Scientist: How does an antibody grip a mostly helical surface where charged side chains lie beside greasy and aromatic ones? That is the problem posed by the FAD assembly factor SdhE from Paracoccaceae.

The target sequence is: MDSVFATGVAAAAPEASDRLKRLRLRCWRRGTREMDLILGPYADGPLGELDPDALDEFERLIEAEDQDLYRWVSAQAAPPPDLAPAVLRIRAHLGVG

The starting antibody Fv, numbered sequentially along each chain, is: VH: EVQLQESGPSLVKPSQTLSLTCSVTGDSVSGNYWSWIRKFPGNKLEYMGYIAYSGSTYYHPSLKSRISITRDTSKNQYYLQLNSVTTEDTATYYCASLTGSVWGAGTTVTVSS VL: DIVLTQSPATLSVTPGDSVSLSCRASQSVDFLFHWYQQKSHESPRLLIKYGSKLESGIPSRFSGSGSGTDFTLSINSVETEDFGMYFCQQLFSLPDTFGGGTKLEIK

This is the structural model for those sequences.
Amino acid sequence: MDSVFATGVAAAAPEASDRLKRLRLRCWRRGTREMDLILGPYADGPLGELDPDALDEFERLIEAEDQDLYRWVSAQAAPPPDLAPAVLRIRAHLGVG
Amino acid sequence: EVQLQESGPSLVKPSQTLSLTCSVTGDSVSGNYWSWIRKFPGNKLEYMGYIAYSGSTYYHPSLKSRISITRDTSKNQYYLQLNSVTTEDTATYYCASLTGSVWGAGTTVTVSS
Amino acid sequence: DIVLTQSPATLSVTPGDSVSLSCRASQSVDFLFHWYQQKSHESPRLLIKYGSKLESGIPSRFSGSGSGTDFTLSINSVETEDFGMYFCQQLFSLPDTFGGGTKLEIK
């Protein structure tokens, strides 16, 4: 209890915490093992450190069909220009060039 | 913080059923994919199968007639059953997470008369 | 099943040497490919995921490269704690398969 107030760091707003929780579920529950393997670990680590604009981009990205998303993050196809920054962040996490 | 621990018998007789338990702490057994993997004498690893968050299972084709992977969400455990074992089922059995980032310590099972 | 062939089977080195271990897949596995270390009486330890991504907590002397069919694990300046078995795994096509292993041993 005292450590939260003593550090001067405010707890995250409930809406922001709920948003990340829902996004993590969407990443781990894509419906195929391969997509869960790709998106799940990303959601458990890098996702929580994204700034609001990058998080908005990511949320739009995961609306895409899994077939397209896989091809983009595996560098087998170019993503739409407005989603490219989000795809490149995932590629960096995976180590895919 | 996720931890996996196998438990079960270390000796099973041929033709019996091998039953193992994996206890999961730090995560929900119904919230992820959980695997069984075994290592034979001679350092050969075999992926046996998984149970997904949905309860759907996958089994290695060579084991499909005699393997079952189940779970109990109230105990936060998942299980391996392997029927009609032979000495060729002697191995160290591991439970593991989908990503391979977390493995149990392993339990060695000898199938012998 | 996708066959993973690891070479060499045994690699004898002196601490401080740099080494490379090879794993070749019988068909493309894209980037769904991991490297593990396993020491005697321990469970496998994930080193490299997705072909090239270093797992959190693994020393930076470990690195991975390759994609598709040819993968390499490199250890820059081997330390005494690095001796043991190394396995590759493909996660692209079920059933997942593992390589036969490379034993890294002290010369």

Colleague: It has to cover the nonpolar patches while finding partners for any charges it buries. All the structures and outcomes here come from computation, with nothing measured by experiment. Each mutant is compared with the parent, the best design so far.

Scientist: Take heavy-chain Y53Q + light-chain D96W. The tyrosine rests against target R29 and hydrogen-bonds to the target's G31 backbone, while the aspartate forms a salt bridge with target R33.

Colleague: That mutant scores far below the parent and has no reliable docking arrangement. Tryptophan cannot replace the negative charge, which may be the trouble, though either substitution could contribute.

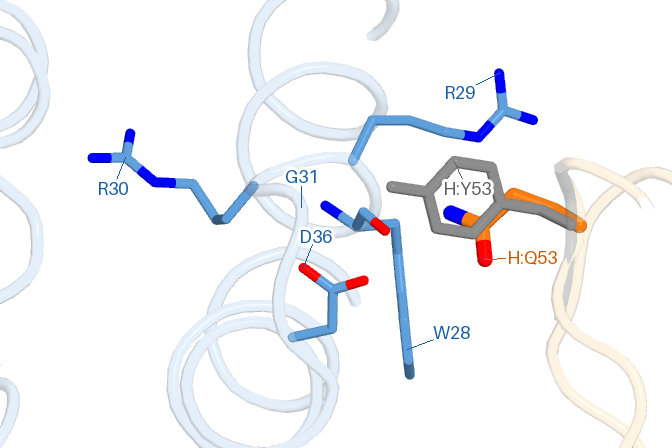
Heavy-chain Y53Q overlaid on the parent's pose near target R29 and G31, with the old side chain gray, the new one orange and target residues blue. Throughout, dashed lines are the polar contacts of just the one model drawn; some don't hold up in repeat predictions, and the text doesn't count them.

Scientist: What about heavy-chain Y33S + light-chain L32F + light-chain L94Q? Y33 contacts and hydrogen-bonds to target R33 and D36. L32 touches target L37, and the binder's L94 lies along target R33.

Colleague: It is a much poorer predicted binder, with no dependable placement. Serine probably cannot match the tyrosine's reach, but the blame cannot be divided among the three.

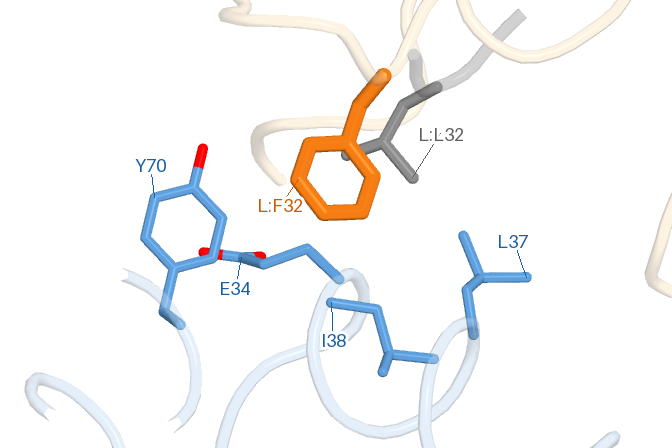
Light-chain L32F beside target E34, L37, I38 and Y70.

Scientist: And heavy-chain L98D? That CDR-H3 leucine sits against target R33 and L37.

Colleague: In this parent it is predicted to be very harmful, and the binding geometry becomes uncertain. Perhaps the charge is poorly accommodated where leucine supplies nonpolar contact.

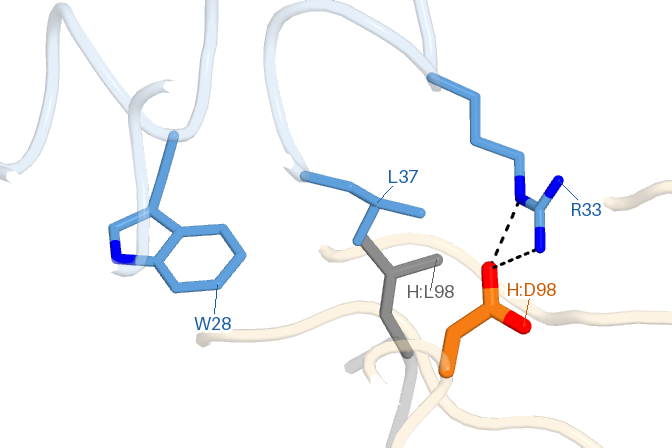
Heavy-chain L98D with target W28, R33 and L37.

Scientist: What does light-chain D96W do alone, replacing the CDR-L3 salt bridge partner of target R33?

Colleague: It is predicted to destabilize the complex severely, leaving no trustworthy pose. So this substitution suffices for a loss like the first mutant's, presumably through missing charge, added bulk or both.

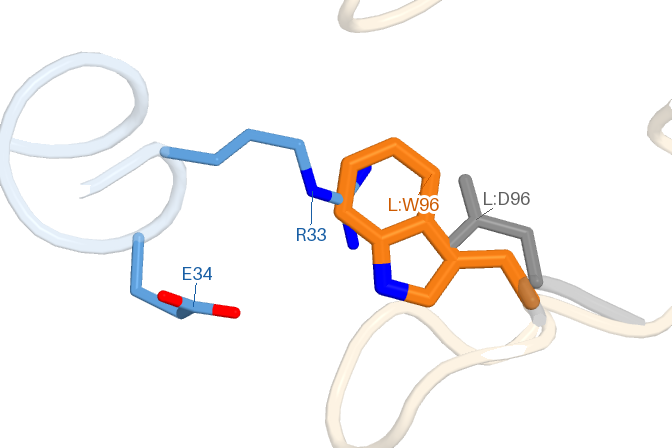
Light-chain D96W overlaid on the parent's pose near target R33 and E34.

Scientist: Consider light-chain K53R + L91M. The lysine touches target H93. The leucine touches target L37, and its backbone hydrogen-bonds to target R33.

Colleague: The pair scores below the parent. Both new residues keep those interactions, so the contacts do not explain the drop.

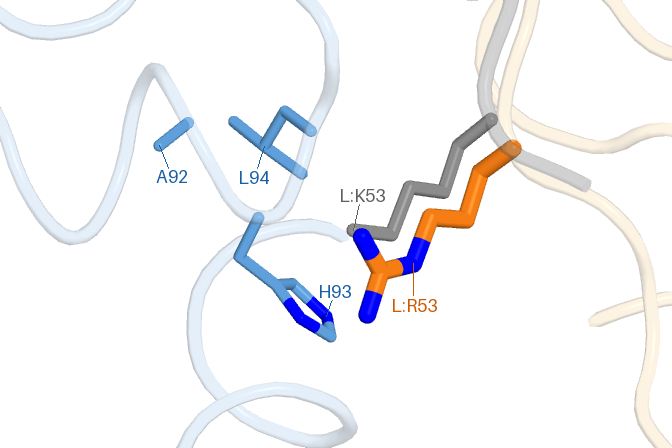
Light-chain K53R beside target A92, H93 and L94.

Scientist: How about heavy-chain Y53S, replacing the CDR-H2 tyrosine that meets target R29 and the G31 backbone?

Colleague: This is a better predicted binder and becomes the parent. Serine touches target W28 and R29, hydrogen-bonding to R29 through both side chain and backbone. The heavy-chain S30 backbone also bonds to that arginine, and heavy-chain N32 and Y33 reach target W28, while heavy-chain L98 loses contact with target R33. The smaller residue seems to let the loops settle closer around the target's W28 and R29.

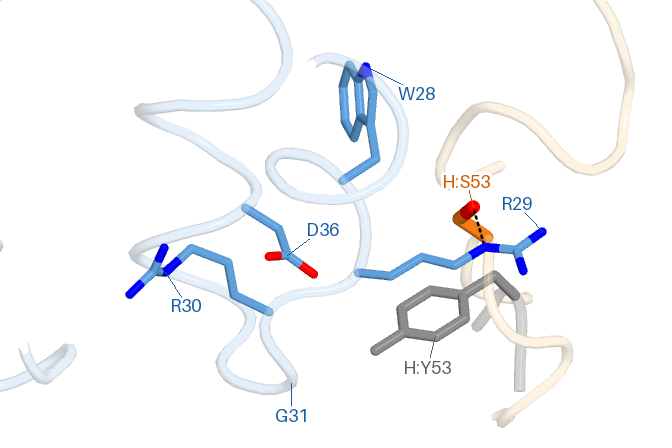
Heavy-chain Y53S with target W28, R29, R30, G31 and D36.

Scientist: What happens with light-chain L32V? In this parent, the CDR-L1 leucine contacts target E34 and L37.

Colleague: It is predicted to be harmful. Valine only grazes target L37 and Y70, so it is probably too short to fill the space.

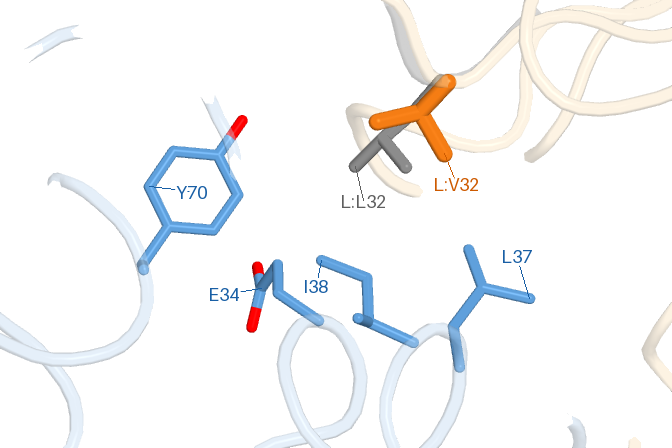
Light-chain L32V among target E34, L37, I38 and Y70.

Scientist: And light-chain D96G, at the salt bridge to target R33?

Colleague: It scores far below the parent, with no convincing bound arrangement. Glycine adds no bulk yet fares badly like tryptophan, which points to the missing carboxylate as a shared cause.

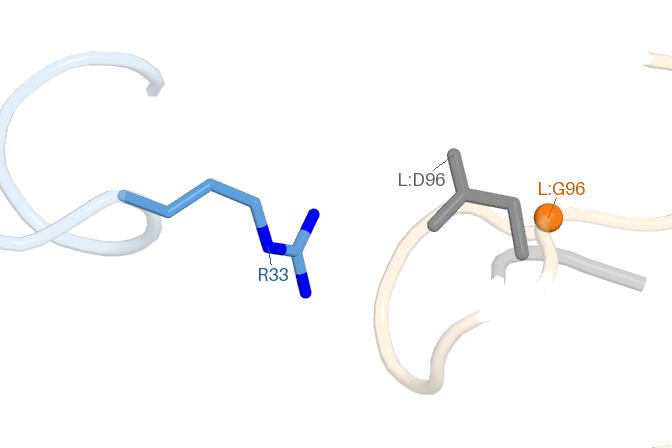
Light-chain D96G next to target R33.

Scientist: Take light-chain L91Y + L94A. L91 touches target L37 and makes a backbone hydrogen bond to target R33, which the binder's L94 also flanks.

Colleague: Together they are predicted to destabilize the complex greatly, and the pose is unresolved. Tyrosine might crowd the site, or alanine might leave the arginine uncovered.

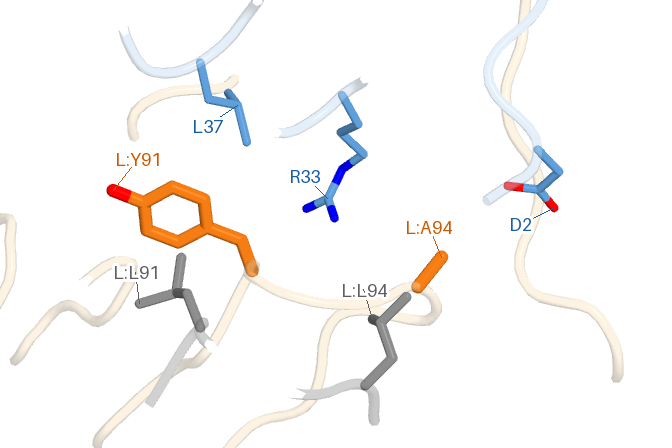
Light-chain L91Y + L94A with target D2, R33 and L37.

Scientist: What of light-chain F92Y + D96W? The phenylalanine just brushes target Y70, and the aspartate pairs with target R33.

Colleague: The mutant is a far poorer predicted binder and cannot be placed reliably. D96W could account for that unaided, so we learn little about F92Y.

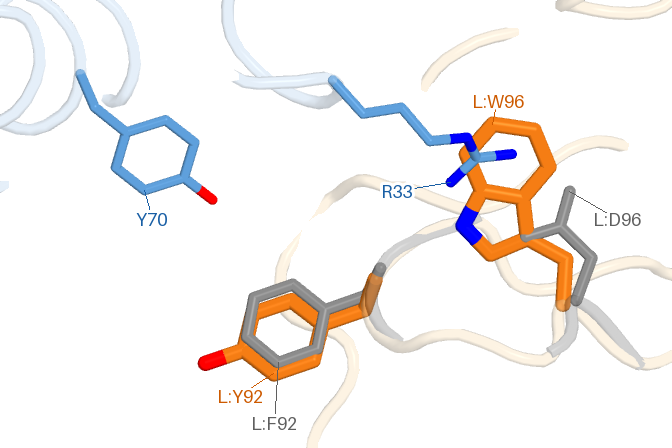
Light-chain F92Y + D96W overlaid on the parent's pose near target R33 and Y70.

Scientist: Suppose we take heavy-chain Y50R + light-chain L94F. Both original residues lie against target R33.

Colleague: That is predicted to be very harmful, with no settled geometry. An arginine beside the target's arginine could repel it, although the larger phenylalanine may also interfere.

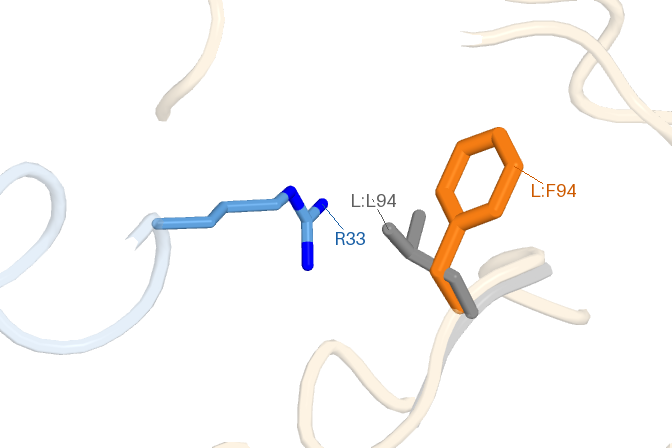
Light-chain L94F overlaid on the parent's pose beside target R33.

Scientist: How does heavy-chain S30T + L98D fare? The serine's backbone hydrogen-bonds to target R29, and the leucine now touches only target L37.

Colleague: It scores above the parent, and both substitutions carry forward. Threonine keeps the backbone bond, while D98 forms a salt bridge with target R33 and still touches L37. Heavy-chain Y47 gains a hydrogen bond to target R33, heavy-chain Y33 reaches target L37, and light-chain L32 reaches target Y70. Some contact is lost, between heavy-chain S53 and target W28 and R29, and between heavy-chain T99 and target P41.

Scientist: Why would L98D behave differently from before?

Colleague: With Y53S present, the leucine has already left target R33, so replacing it may cost less and the aspartate may be better placed. S30T could matter too, so neither substitution gets sole credit.

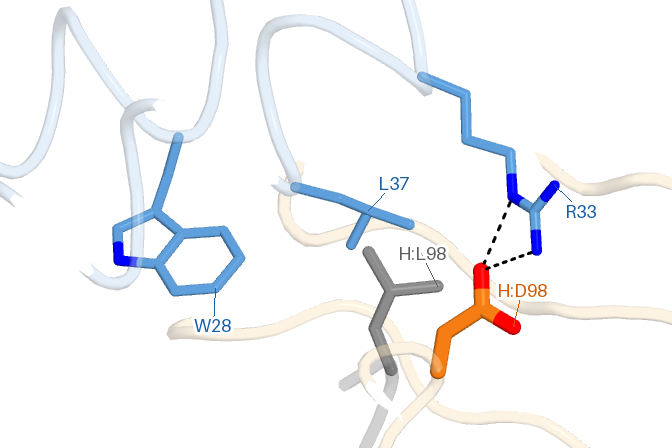
Heavy-chain L98D with target W28, R33 and L37.

Scientist: What about heavy-chain Y50R + light-chain L32Y? Y50 flanks target R33, and L32 now contacts target E34 and Y70.

Colleague: The combination is predicted to destabilize the complex badly and yields no credible pose. Both mutants with Y50R fall far, consistent with charge repulsion, but it never appears alone, and the new tyrosine could be too big.

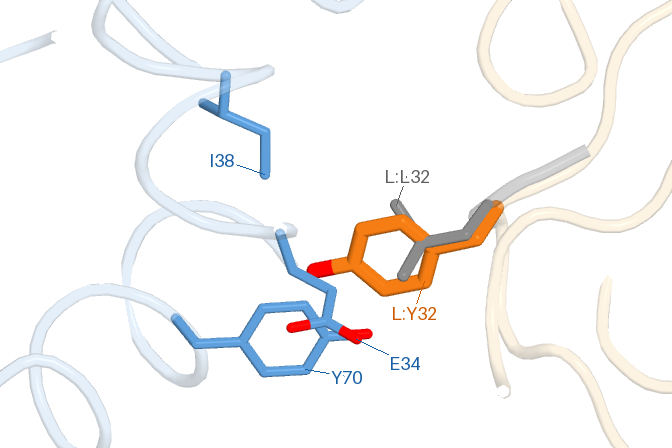
Light-chain L32Y overlaid on the parent's pose near target E34, I38 and Y70.

Scientist: Consider heavy-chain N32Q + heavy-chain S54D + light-chain E55D. N32 touches target W28, S54 skims target R29, and E55 makes no consistent target contact.

Colleague: The trio is predicted to be helpful, giving a new parent. Q32 stays against target W28, D54 makes fuller contact with target R29, and D55 still has no steady partner. A negative charge near that arginine is a plausible benefit, though no salt bridge is modelled and the individual effects are unknown.

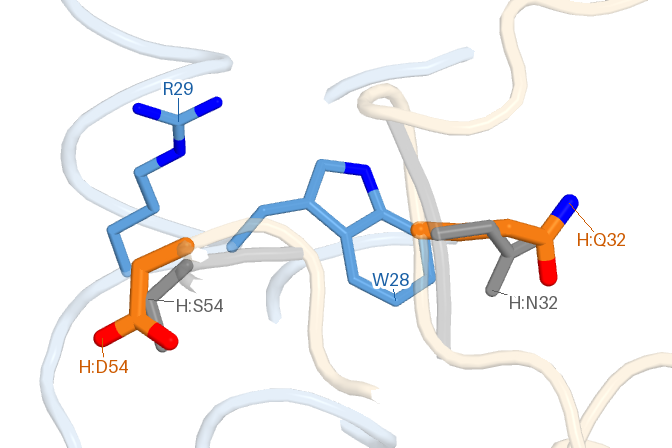
Heavy-chain N32Q + S54D beside target W28 and R29.

Scientist: And light-chain F31N + L32G + L94E? F31 nestles among target Y70, S74, L94 and V96. L32 meets target E34 and Y70, and the binder's L94 flanks target R33.

Colleague: This scores far below the parent, and its placement is unreliable. All three remove hydrophobic side chains, so lost nonpolar contact is a likely cause.

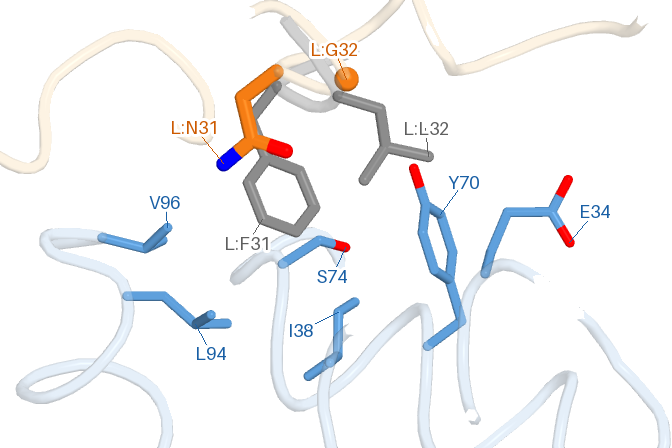
Light-chain F31N + L32G overlaid on the parent's pose near target E34, Y70, L94 and V96.

Scientist: What about light-chain F31M + S52Y + D96E? F31 fills that same patch, S52 hydrogen-bonds to the target's G95 backbone, and D96 pairs with target R33.

Colleague: It is a much poorer predicted binder, without a well-defined complex. Greasiness at position 31 and charge at 96 are preserved, so shape may be the issue, including the bulk added at 52.

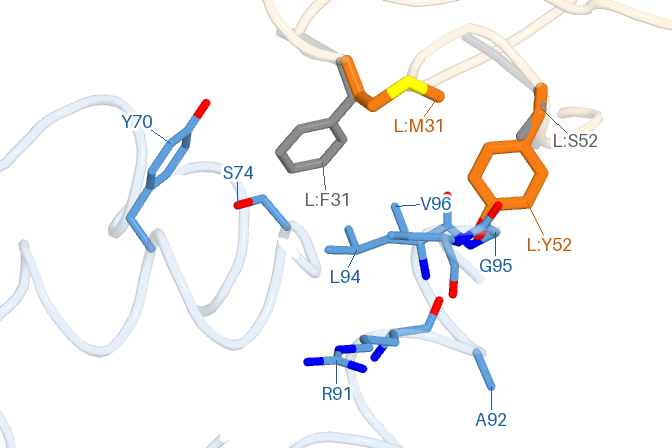
Light-chain F31M + S52Y overlaid on the parent's pose near target Y70, L94, G95 and V96.

Scientist: Take light-chain K53R + D96E. The lysine now hydrogen-bonds to the target's A92 backbone and lies along its H93, L94 and G95. The aspartate has its salt bridge to target R33.

Colleague: The pair is predicted to be very harmful. R53 bonds to the target's A92 and H93 backbones but otherwise touches only H93. E96 keeps the salt bridge, light-chain F31 and L32 reach target I38, and the light-chain L91 backbone bonds to target R33. However, heavy-chain Y47 and D98 lose their bonds to that arginine, and D98 also leaves target L37. The longer glutamate may displace the arginine, though K53R could share the blame.

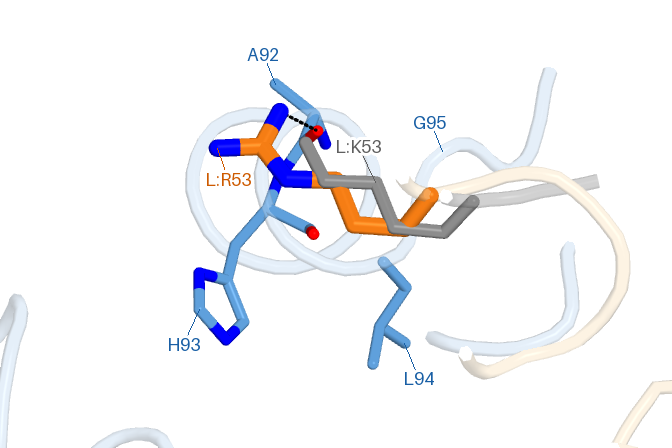
Light-chain K53R with target A92, H93, L94 and G95.

Scientist: And light-chain K49R? That framework lysine has only glancing contact with target L94.

Colleague: It is predicted to be harmless, scoring about level with the parent, which stays in place. Arginine merely brushes target H93 and L94, so the position seems too peripheral for this swap to matter.

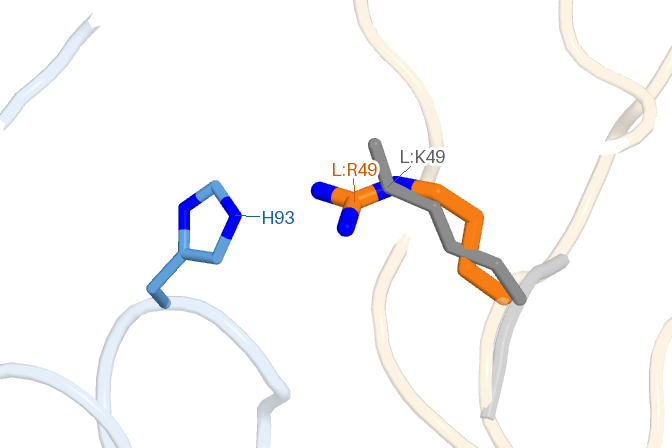
Light-chain K49R near target H93.

Scientist: Which design comes out best overall?

Colleague: The one with heavy-chain S30T + N32Q + Y53S + S54D + L98D and light-chain E55D. It scores far above the start and has a confidently predicted interface.

Its sequence is: VH: EVQLQESGPSLVKPSQTLSLTCSVTGDSVTGQYWSWIRKFPGNKLEYMGYIASDGSTYYHPSLKSRISITRDTSKNQYYLQLNSVTTEDTATYYCASDTGSVWGAGTTVTVSS VL: DIVLTQSPATLSVTPGDSVSLSCRASQSVDFLFHWYQQKSHESPRLLIKYGSKLDSGIPSRFSGSGSGTDFTLSINSVETEDFGMYFCQQLFSLPDTFGGGTKLEIK

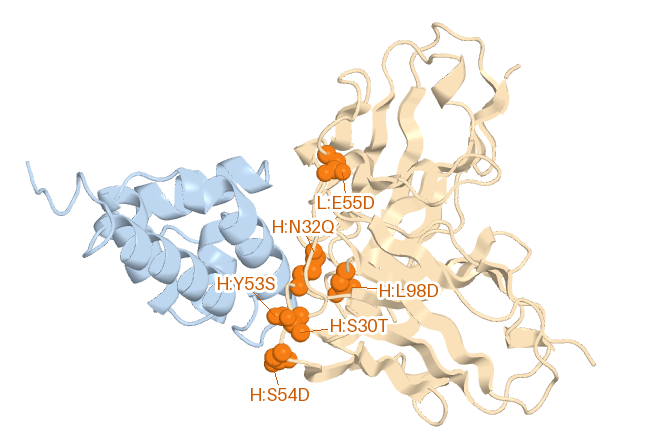
The whole final complex, with the target pale blue, the binder pale orange and side chains that differ from the start as orange spheres.

Scientist: So what does this target want from a binder?

Colleague: The predictions favor enclosing target R33, with aspartates at light-chain 96 and heavy-chain 98, tyrosines at heavy-chain 33, 47 and 50, and leucine at light-chain 94. Heavy-chain Y33 also hydrogen-bonds to target D36. The aspartate at 98 is favored only alongside heavy-chain S30T and Y53S.

Around target W28 and R29, they favor a small serine at heavy-chain 53, with polar neighbors T30, Q32 and D54. Around target Y70, they favor keeping light-chain F31 and L32 for nonpolar contact and D30 for hydrogen bonding. Light-chain Y50, S52 and K53 supply hydrogen bonds to the target's backbone.

They argue against removing the charge at light-chain 96 or shortening light-chain L32. Less certainly, since the evidence comes from combinations, they disfavor glutamate at light-chain 96, arginine at heavy-chain 50 or light-chain 53, and replacing the hydrophobic residues at light-chain 31 and 94.